# A helical minibinder on the Gemella terminase

The surface covered on the Gemella terminase was largely helical, with hydrophobic side chains bordered by charged and polar ones. A 65-residue minibinder lay across it. All structures and outcomes here were computed rather than measured, so every effect on binding is a prediction.

Target sequence: MKKFLLEKINQPDNILEIEKVNRYMQFVELIAKLKQDIKKQGVTIVVENGSQSYIKTHPAIAEISKLNTSMLAIERTWNFKVDYIEDINDDDLI

Starting binder: SLSRAEIFERAVEVIEQIIEAKERGDREAVRRLARAGLAFLDKHGGKDSQFARVLKLPIEKMAQN

Co-folded model of the target and the binder:
């Protein structure tokens, strides 16, 4: 078995990174589905309440914004965690 | 070179198109769209970008079935 696989399995941080990747994938897929809903229904919808009607933005737009925020937060933890496993920056060269 | 937002939007567009192709039962289109999306990420996502590598995963998942 390759040592790379053993490092992934035996390190709790790698397990947490896998979960973050799975969550990110689900968020990307969900954004695509929400965009499909907007494409089918329009960026604005008409809301009727008895004798009154008004135009509002499609609710999926706010959900996409929330998902984008969550995904940016996940991305920050990736860059930080992957880059510092063994002091892999080039500070030694100075 | 493309910005991170441009790369993300293109990957999402590919996934939207794959969803549409699946709804109409067009498996040839699913495979073609997935291949195009993966090639786009290889060409424009950068070898050092963990962001681009992770964006391949939902495309690959959608193409498997």
């Amino acid at each position: 078995m390759k040592k790379f696989l053993l490092e992934k399995i035996n390190q709790p941080d790698n397990i947490l990174e896998i979960e973050k990747v799975n969550r990110y994938m689900q968020f990307v897929e969900l954004i695509a589905k929400l965009k499909q809903d907007i494409k089918k229904q329009g960026v604005t919808i008409v809301v009727e309440n008895g004798s009154q009607s008004y135009i509002k933005t499609h609710p999926a737009i706010a959900e996409i914004s929330k998902l984008n925020t969550s995904m940016l937060a996940i991305e920050r933890t990736w860059n930080f965690k992957v880059d510092y496993i063994e002091d892999i920056n080039d500070d030694d060269l100075i | 070179s493309l910005s991170r937002a441009e790369i993300f939007e293109r990957a999402v567009e590919v996934i939207e198109q794959i969803i549409e192709a699946k709804e109409r039962g067009d498996r040839e289109a699913v495979r073609r769209l997935a291949r195009a999306g993966l090639a786009f990420l290889d060409k424009h996502g950068g070898k050092d970008s963990q962001f681009a590598r992770v964006l391949k995963l939902p495309i690959e998942k959608m193409a498997q079935n």

The binder's helix 1 ran past target Ile31, Ala32, Lys35 and Gln36, while its helix 3 covered target Tyr24, Met25, Val28 and Glu29. Each set of edits was made on the working design, the best so far, and compared with it.

## The two contact helices

With E20L and L55Y, predicted affinity decreased sharply. Binder Glu20 had hydrogen-bonded to target Gln36 and paired with Lys39, neither of which a leucine side chain can do. Tyrosine may also have crowded target Val28, where binder Leu55 had rested. No reliable pose emerged, leaving the new contacts unknown.

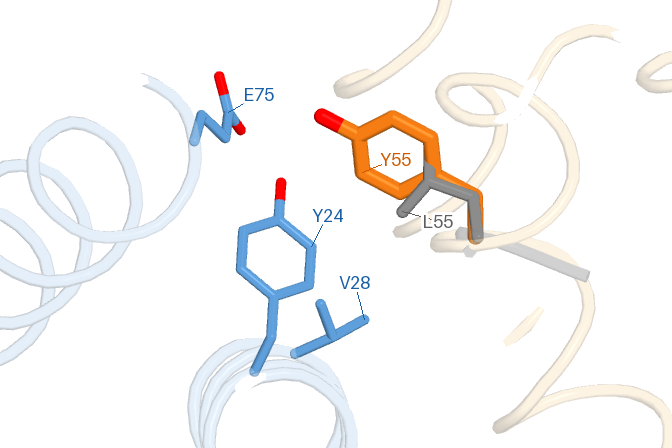
L55Y laid onto the earlier pose, with the old side chain gray, the new one orange, and target Tyr24, Val28 and Glu75 blue. These views use one predicted model apiece and draw its polar contacts as dashes; some don't hold up in repeat predictions, and the text doesn't count them.

E16M with P58K was expected to hurt badly. Binder Glu16 had lain against target Ala32, Lys35 and Gln36, and binder Pro58 against Val28. Methionine removed a negative charge beside a target lysine, a possible cost, but the complex was too uncertain to interpret.

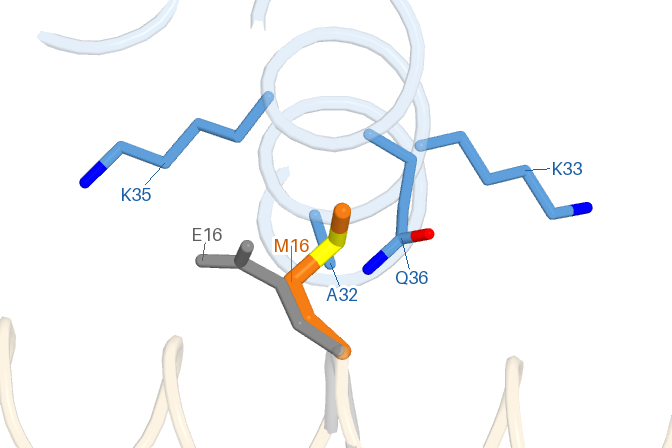
E16M on the earlier pose, near target Ala32, Lys35 and Gln36.

Computed binding went far down with E23R, L57K and P58E, and the binder found no dependable placement. Arginine replaced the acid that had paired with target Lys40, inviting repulsion. The other edits put charges where nonpolar side chains had covered target Met25 and Val28.

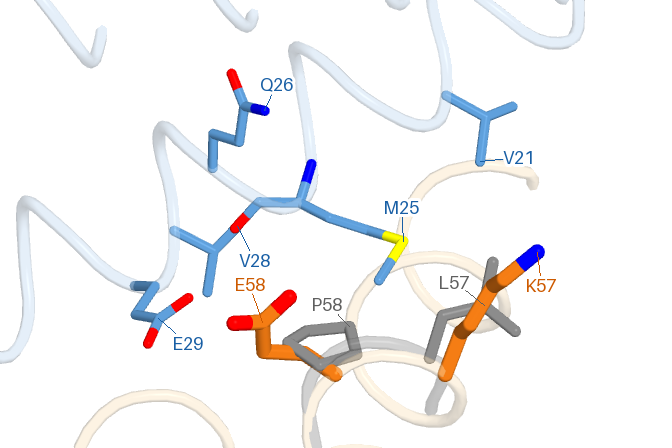
L57K and P58E on the earlier pose, beside target Met25, Val28 and Glu29.

F8Q, E9V and E16L were predicted to destabilize the complex severely. Binder Phe8 had covered target Ile31 and Met71, a greasy patch that probably suited glutamine poorly, whereas Glu9 had only grazed target Lys35. Position 16 also lost its charge. With the pose unresolved, these effects could not be separated.

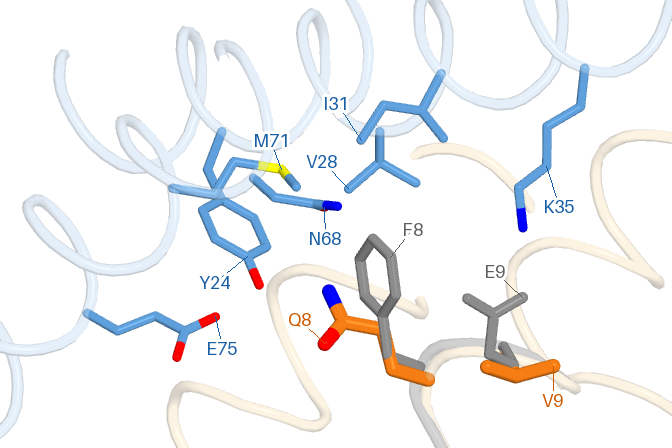
F8Q and E9V on the earlier pose, near target Ile31, Lys35 and Met71.

F51Y and L55G brought a large decrease in predicted affinity and no trustworthy pose. Tyrosine added a hydroxyl to the ring that had leaned on target Glu75. Glycine removed the side chain touching target Val28 and, being a poor helix former, may have loosened helix 3.

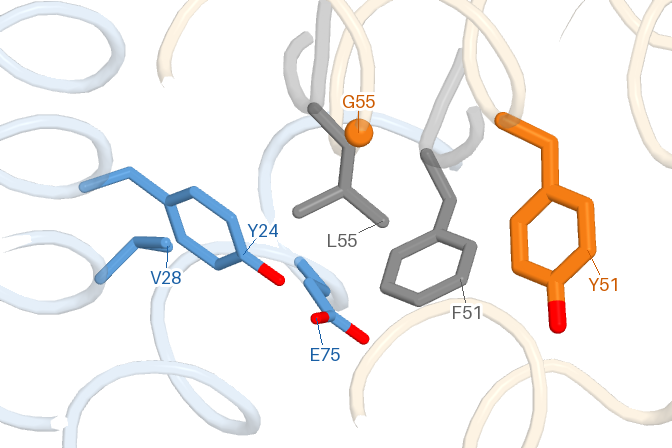
F51Y and L55G on the earlier pose, facing target Tyr24, Val28 and Glu75.

## Helix 3 along target Met25 and Phe80

With E9D, S49P and K61R, computed binding went up, and this became the working design. Binder Arg61 kept the lysine's packing against target Met25 and its salt bridge to Glu29, while Asp9 and Pro49 made no lasting contact. Elsewhere, binder Glu16 gained a hydrogen bond to target Gln36, and Phe8 left target Ile31. These small shifts did not single out a responsible edit.

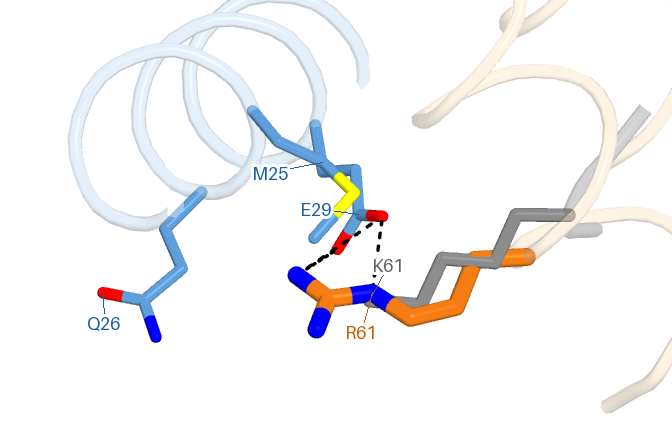
K61R beside target Met25, Gln26 and Glu29.

Q50H, R53Q and E60D left predicted affinity about the same and were not kept. Histidine lay against target Phe80 as glutamine had. Binder position 53 lost its contact with target Phe4, and position 60 its faint touch on Met1, suggesting that those contacts contributed little.

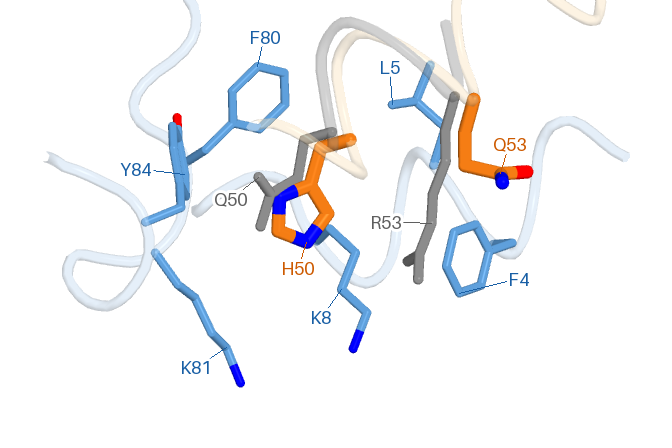
Q50H and R53Q near target Phe4, Lys8 and Phe80.

V54W with R61Y was expected to hurt greatly. Binder Val54 had nestled against target Tyr24 and Trp78, where tryptophan may have been too large, and tyrosine could not replace Arg61's salt bridge to target Glu29. The modeled arrangement was too doubtful to confirm either idea.

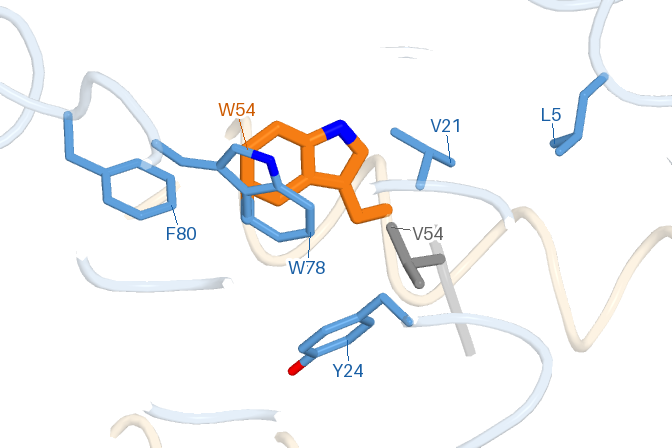
V54W among target Val21, Tyr24, Trp78 and Phe80.

## Around target Ala32 and Glu29

Predicted affinity fell steeply with I15V and E23I, and no clear binding mode remained. Valine shortened the side chain resting on target Ala32, and isoleucine removed the charge paired with target Lys40. The lost ion pair was a plausible but unisolated cause.

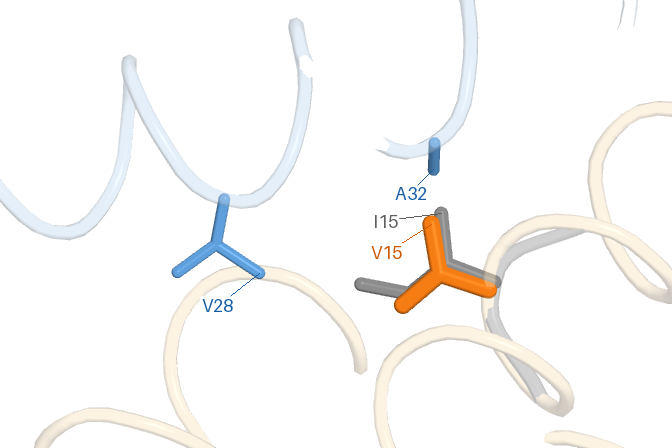
I15V on the earlier pose, next to target Val28 and Ala32.

I15Y and P58L were predicted to destabilize the complex markedly. Binder Ile15 had met target Ala32, and Pro58 had fitted against target Met25, Val28 and Glu29. A tyrosine ring may have held the helices apart, though no credible pose showed this.

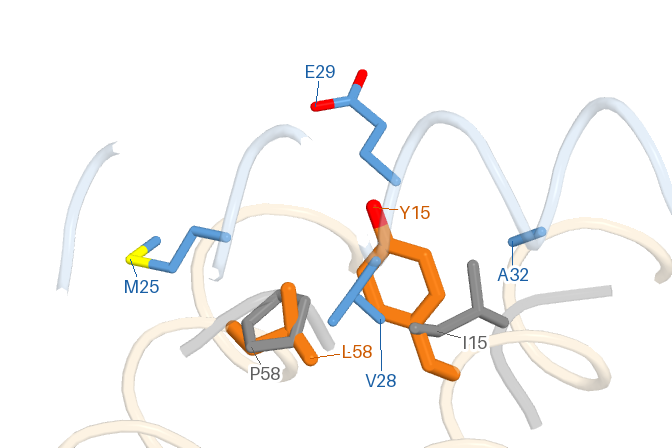
P58L and I15Y opposite target Met25, Val28, Glu29 and Ala32.

For I19V with E23T, computed binding dropped a long way, leaving the binder's placement unsettled. Binder Ile19 had reached target Ala32, Lys33 and Gln36, and valine offered less surface. Threonine gave up the salt bridge to target Lys40, and both new residues favor helices less than the old ones.

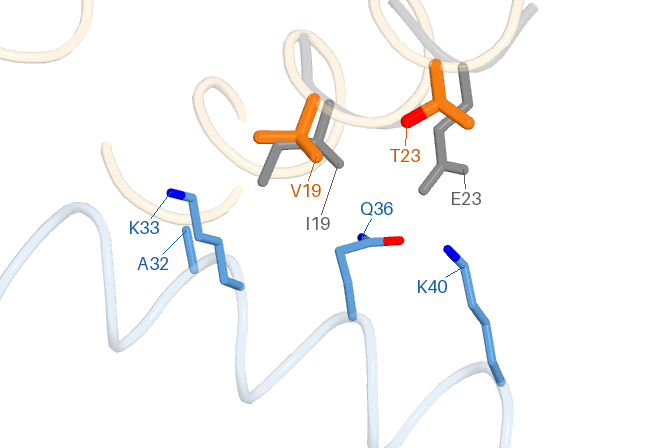
I19V and E23T on the earlier pose, near target Ala32, Lys33, Gln36 and Lys40.

V12I, Q50W and R61F were expected to hurt considerably. Binder Val12 had sat among target Ile31, Ala32 and Lys35, and Gln50 against Phe80, so both positions gained bulk at existing contacts. Phenylalanine also removed the positive charge facing target Glu29. Without a convincing pose, the cause stayed open.

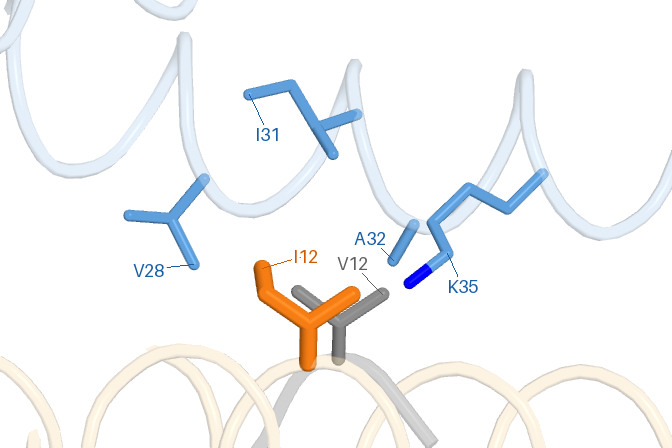
V12I among target Val28, Ile31, Ala32 and Lys35.

Predicted affinity increased with I15V and P58K, and both were carried forward. Binder Val15 still touched target Ala32. Lys58 gave up proline's contact with target Val28 but lay along Met25 and formed a salt bridge to Glu29, a good match for a hydrocarbon stem with a charged tip. The pose shifted: binder Phe8 regained target Ile31 while leaving Val28, and Gln50 reached target Trp78. Each edit had appeared in an earlier losing design, so their effects evidently depended on the accompanying residues.

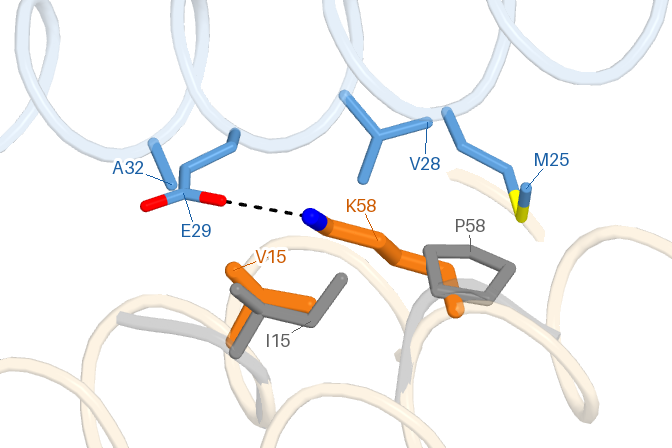
P58K and I15V near target Met25, Glu29 and Ala32, with the old binder laid onto the new pose.

## Helix 1 and the facing edge of helix 3

R4Q, D9N and E16A sent computed binding far down and gave no reliable structure. Binder Arg4 had paired with target Glu75, and Glu16 by now with Lys39, while Asp9 only brushed Lys35. Neutralizing these residues probably removed useful electrostatic anchors.

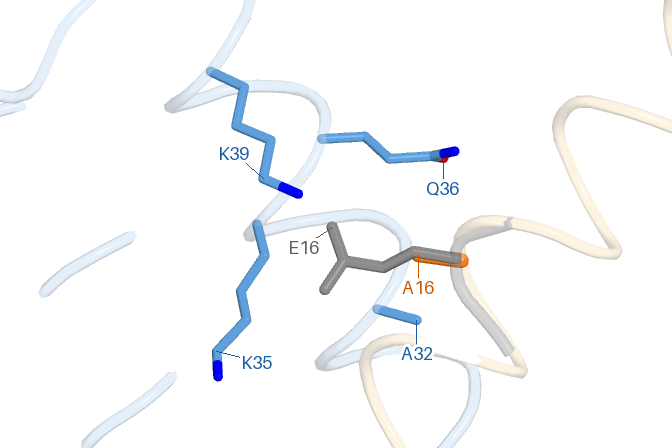
E16A on the earlier pose, beside target Lys35, Gln36 and Lys39.

V12Y with Q50I was predicted to destabilize the complex strongly, and the pose became uncertain. Tyrosine was probably too large for the niche formed by target Ile31, Ala32 and Lys35. Binder Gln50 had packed against target Trp78 and Phe80 and hydrogen-bonded to the latter's backbone, a bond that isoleucine's side chain cannot make.

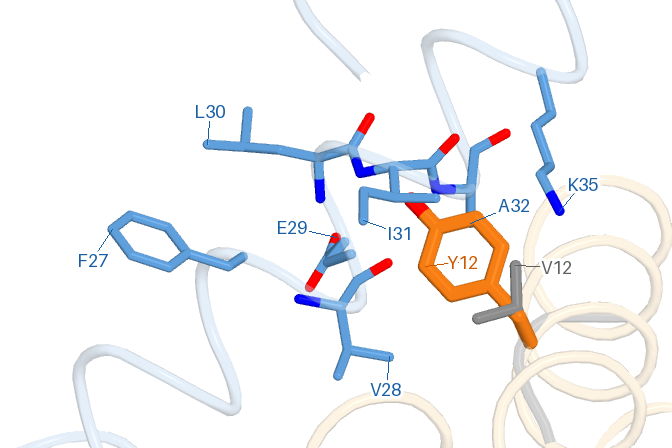
V12Y on the earlier pose, against target Ile31, Ala32 and Lys35.

A large loss of predicted affinity followed I19Q and K58D. Glutamine replaced nonpolar packing against target Lys33 and Gln36. Aspartate turned the partner of target Glu29 into a like charge, so repulsion was plausible, although the binder could not be placed with confidence.

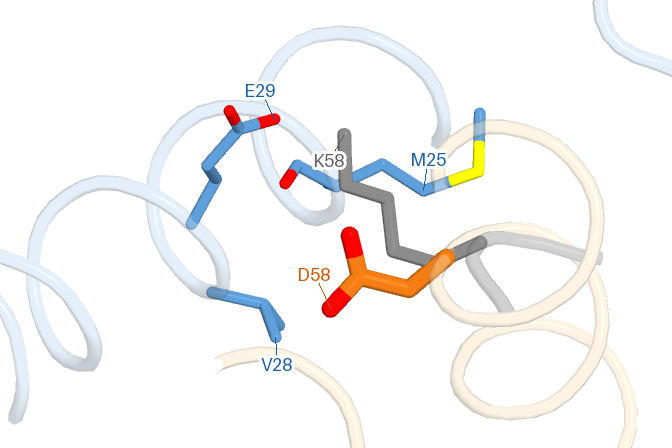
K58D on the earlier pose, facing target Met25, Val28 and Glu29.

F8V, E16Q and K58M were expected to hurt substantially. Binder Phe8 had packed against target Tyr24, Ile31 and Met71, but valine only skimmed that region. Gln16 still touched target Ala32 and Lys35 but lost the hydrogen bond to Gln36 and the salt bridge to Lys39. Met58 covered target Met25 and Val28 without pairing with Glu29, and binder Gln50 lost its bond to the target backbone. A new hydrogen bond from binder Glu23 to target Gln36 apparently could not compensate.

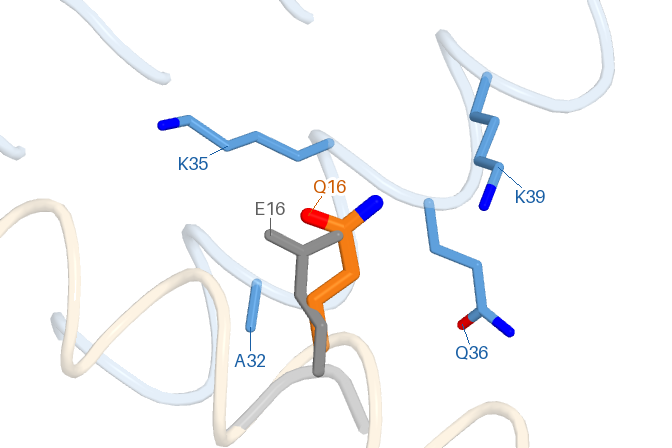
E16Q beside target Ala32, Lys35, Gln36 and Lys39.

## The patch around target Trp78

F51L and R53F were predicted to stabilize the complex and entered the working design. Binder Leu51 kept contact with target Trp78 and exchanged Glu75 for Tyr24, a more suitable neighbor for a nonpolar side chain. Phe53 extended arginine's contact with target Val82 to include Ile85, and binder Arg4 gained packing on target Leu72. Better hydrophobic coverage may have outweighed binder Asp48's new proximity to the like-charged target Glu75.

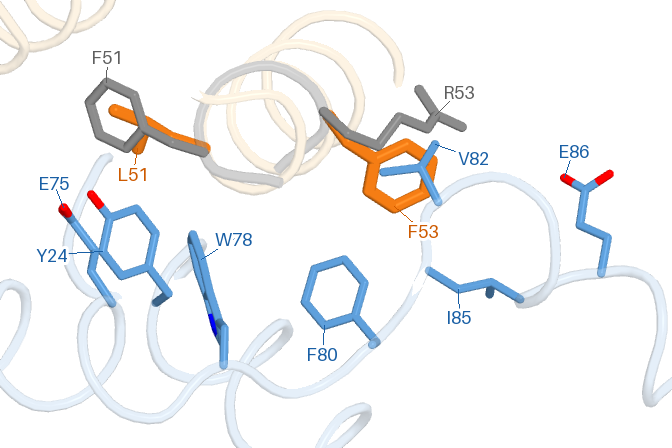
R53F and F51L near target Tyr24, Trp78, Val82 and Ile85.

## What the target surface favored

That design was the best overall. It carried E9D, I15V, S49P, F51L, R53F, P58K and K61R, had a confidently modeled interface, and far exceeded the start in predicted binding.

Final binder: SLSRAEIFDRAVEVVEQIIEAKERGDREAVRRLARAGLAFLDKHGGKDPQLAFVLKLKIERMAQN

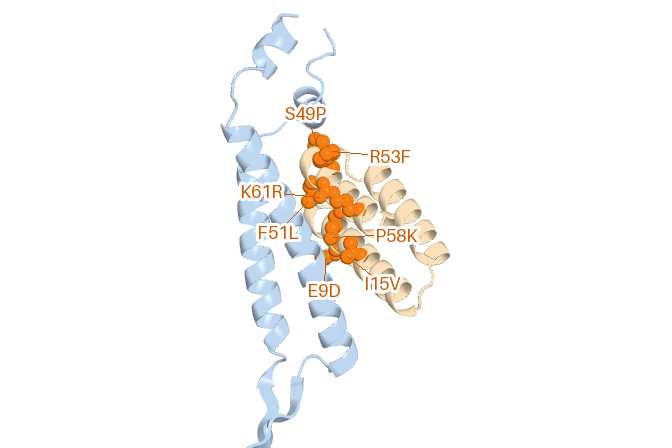
The final complex, with the target pale blue, the binder pale orange, and side chains changed from the start as orange spheres.

Because edits always came in groups, the preferences at single positions were inferences. On binder helix 1, the predictions favored a large hydrophobe at 8 over target Ile31 and Met71, compact aliphatic residues at 12 and 15 around Ala32, and isoleucine at 19. Charged partners flanked this core: binder Arg4 for target Glu75, and Glu16 and Glu20 for the region of target Gln36 and Lys39.

On helix 3, they favored nonpolar residues at 51, 53, 54 and 57 against target Tyr24, Met25, Trp78, Val82 and Ile85. Binder position 50 suited a polar side chain able to reach the backbone of target Phe80, and position 58 a lysine facing target Glu29. The predictions argued against aromatic bulk at binder positions 12, 15, 54 and 61, shrinking Phe8, removing the acids at 16, 20 or 23, and placing an acid opposite target Glu29.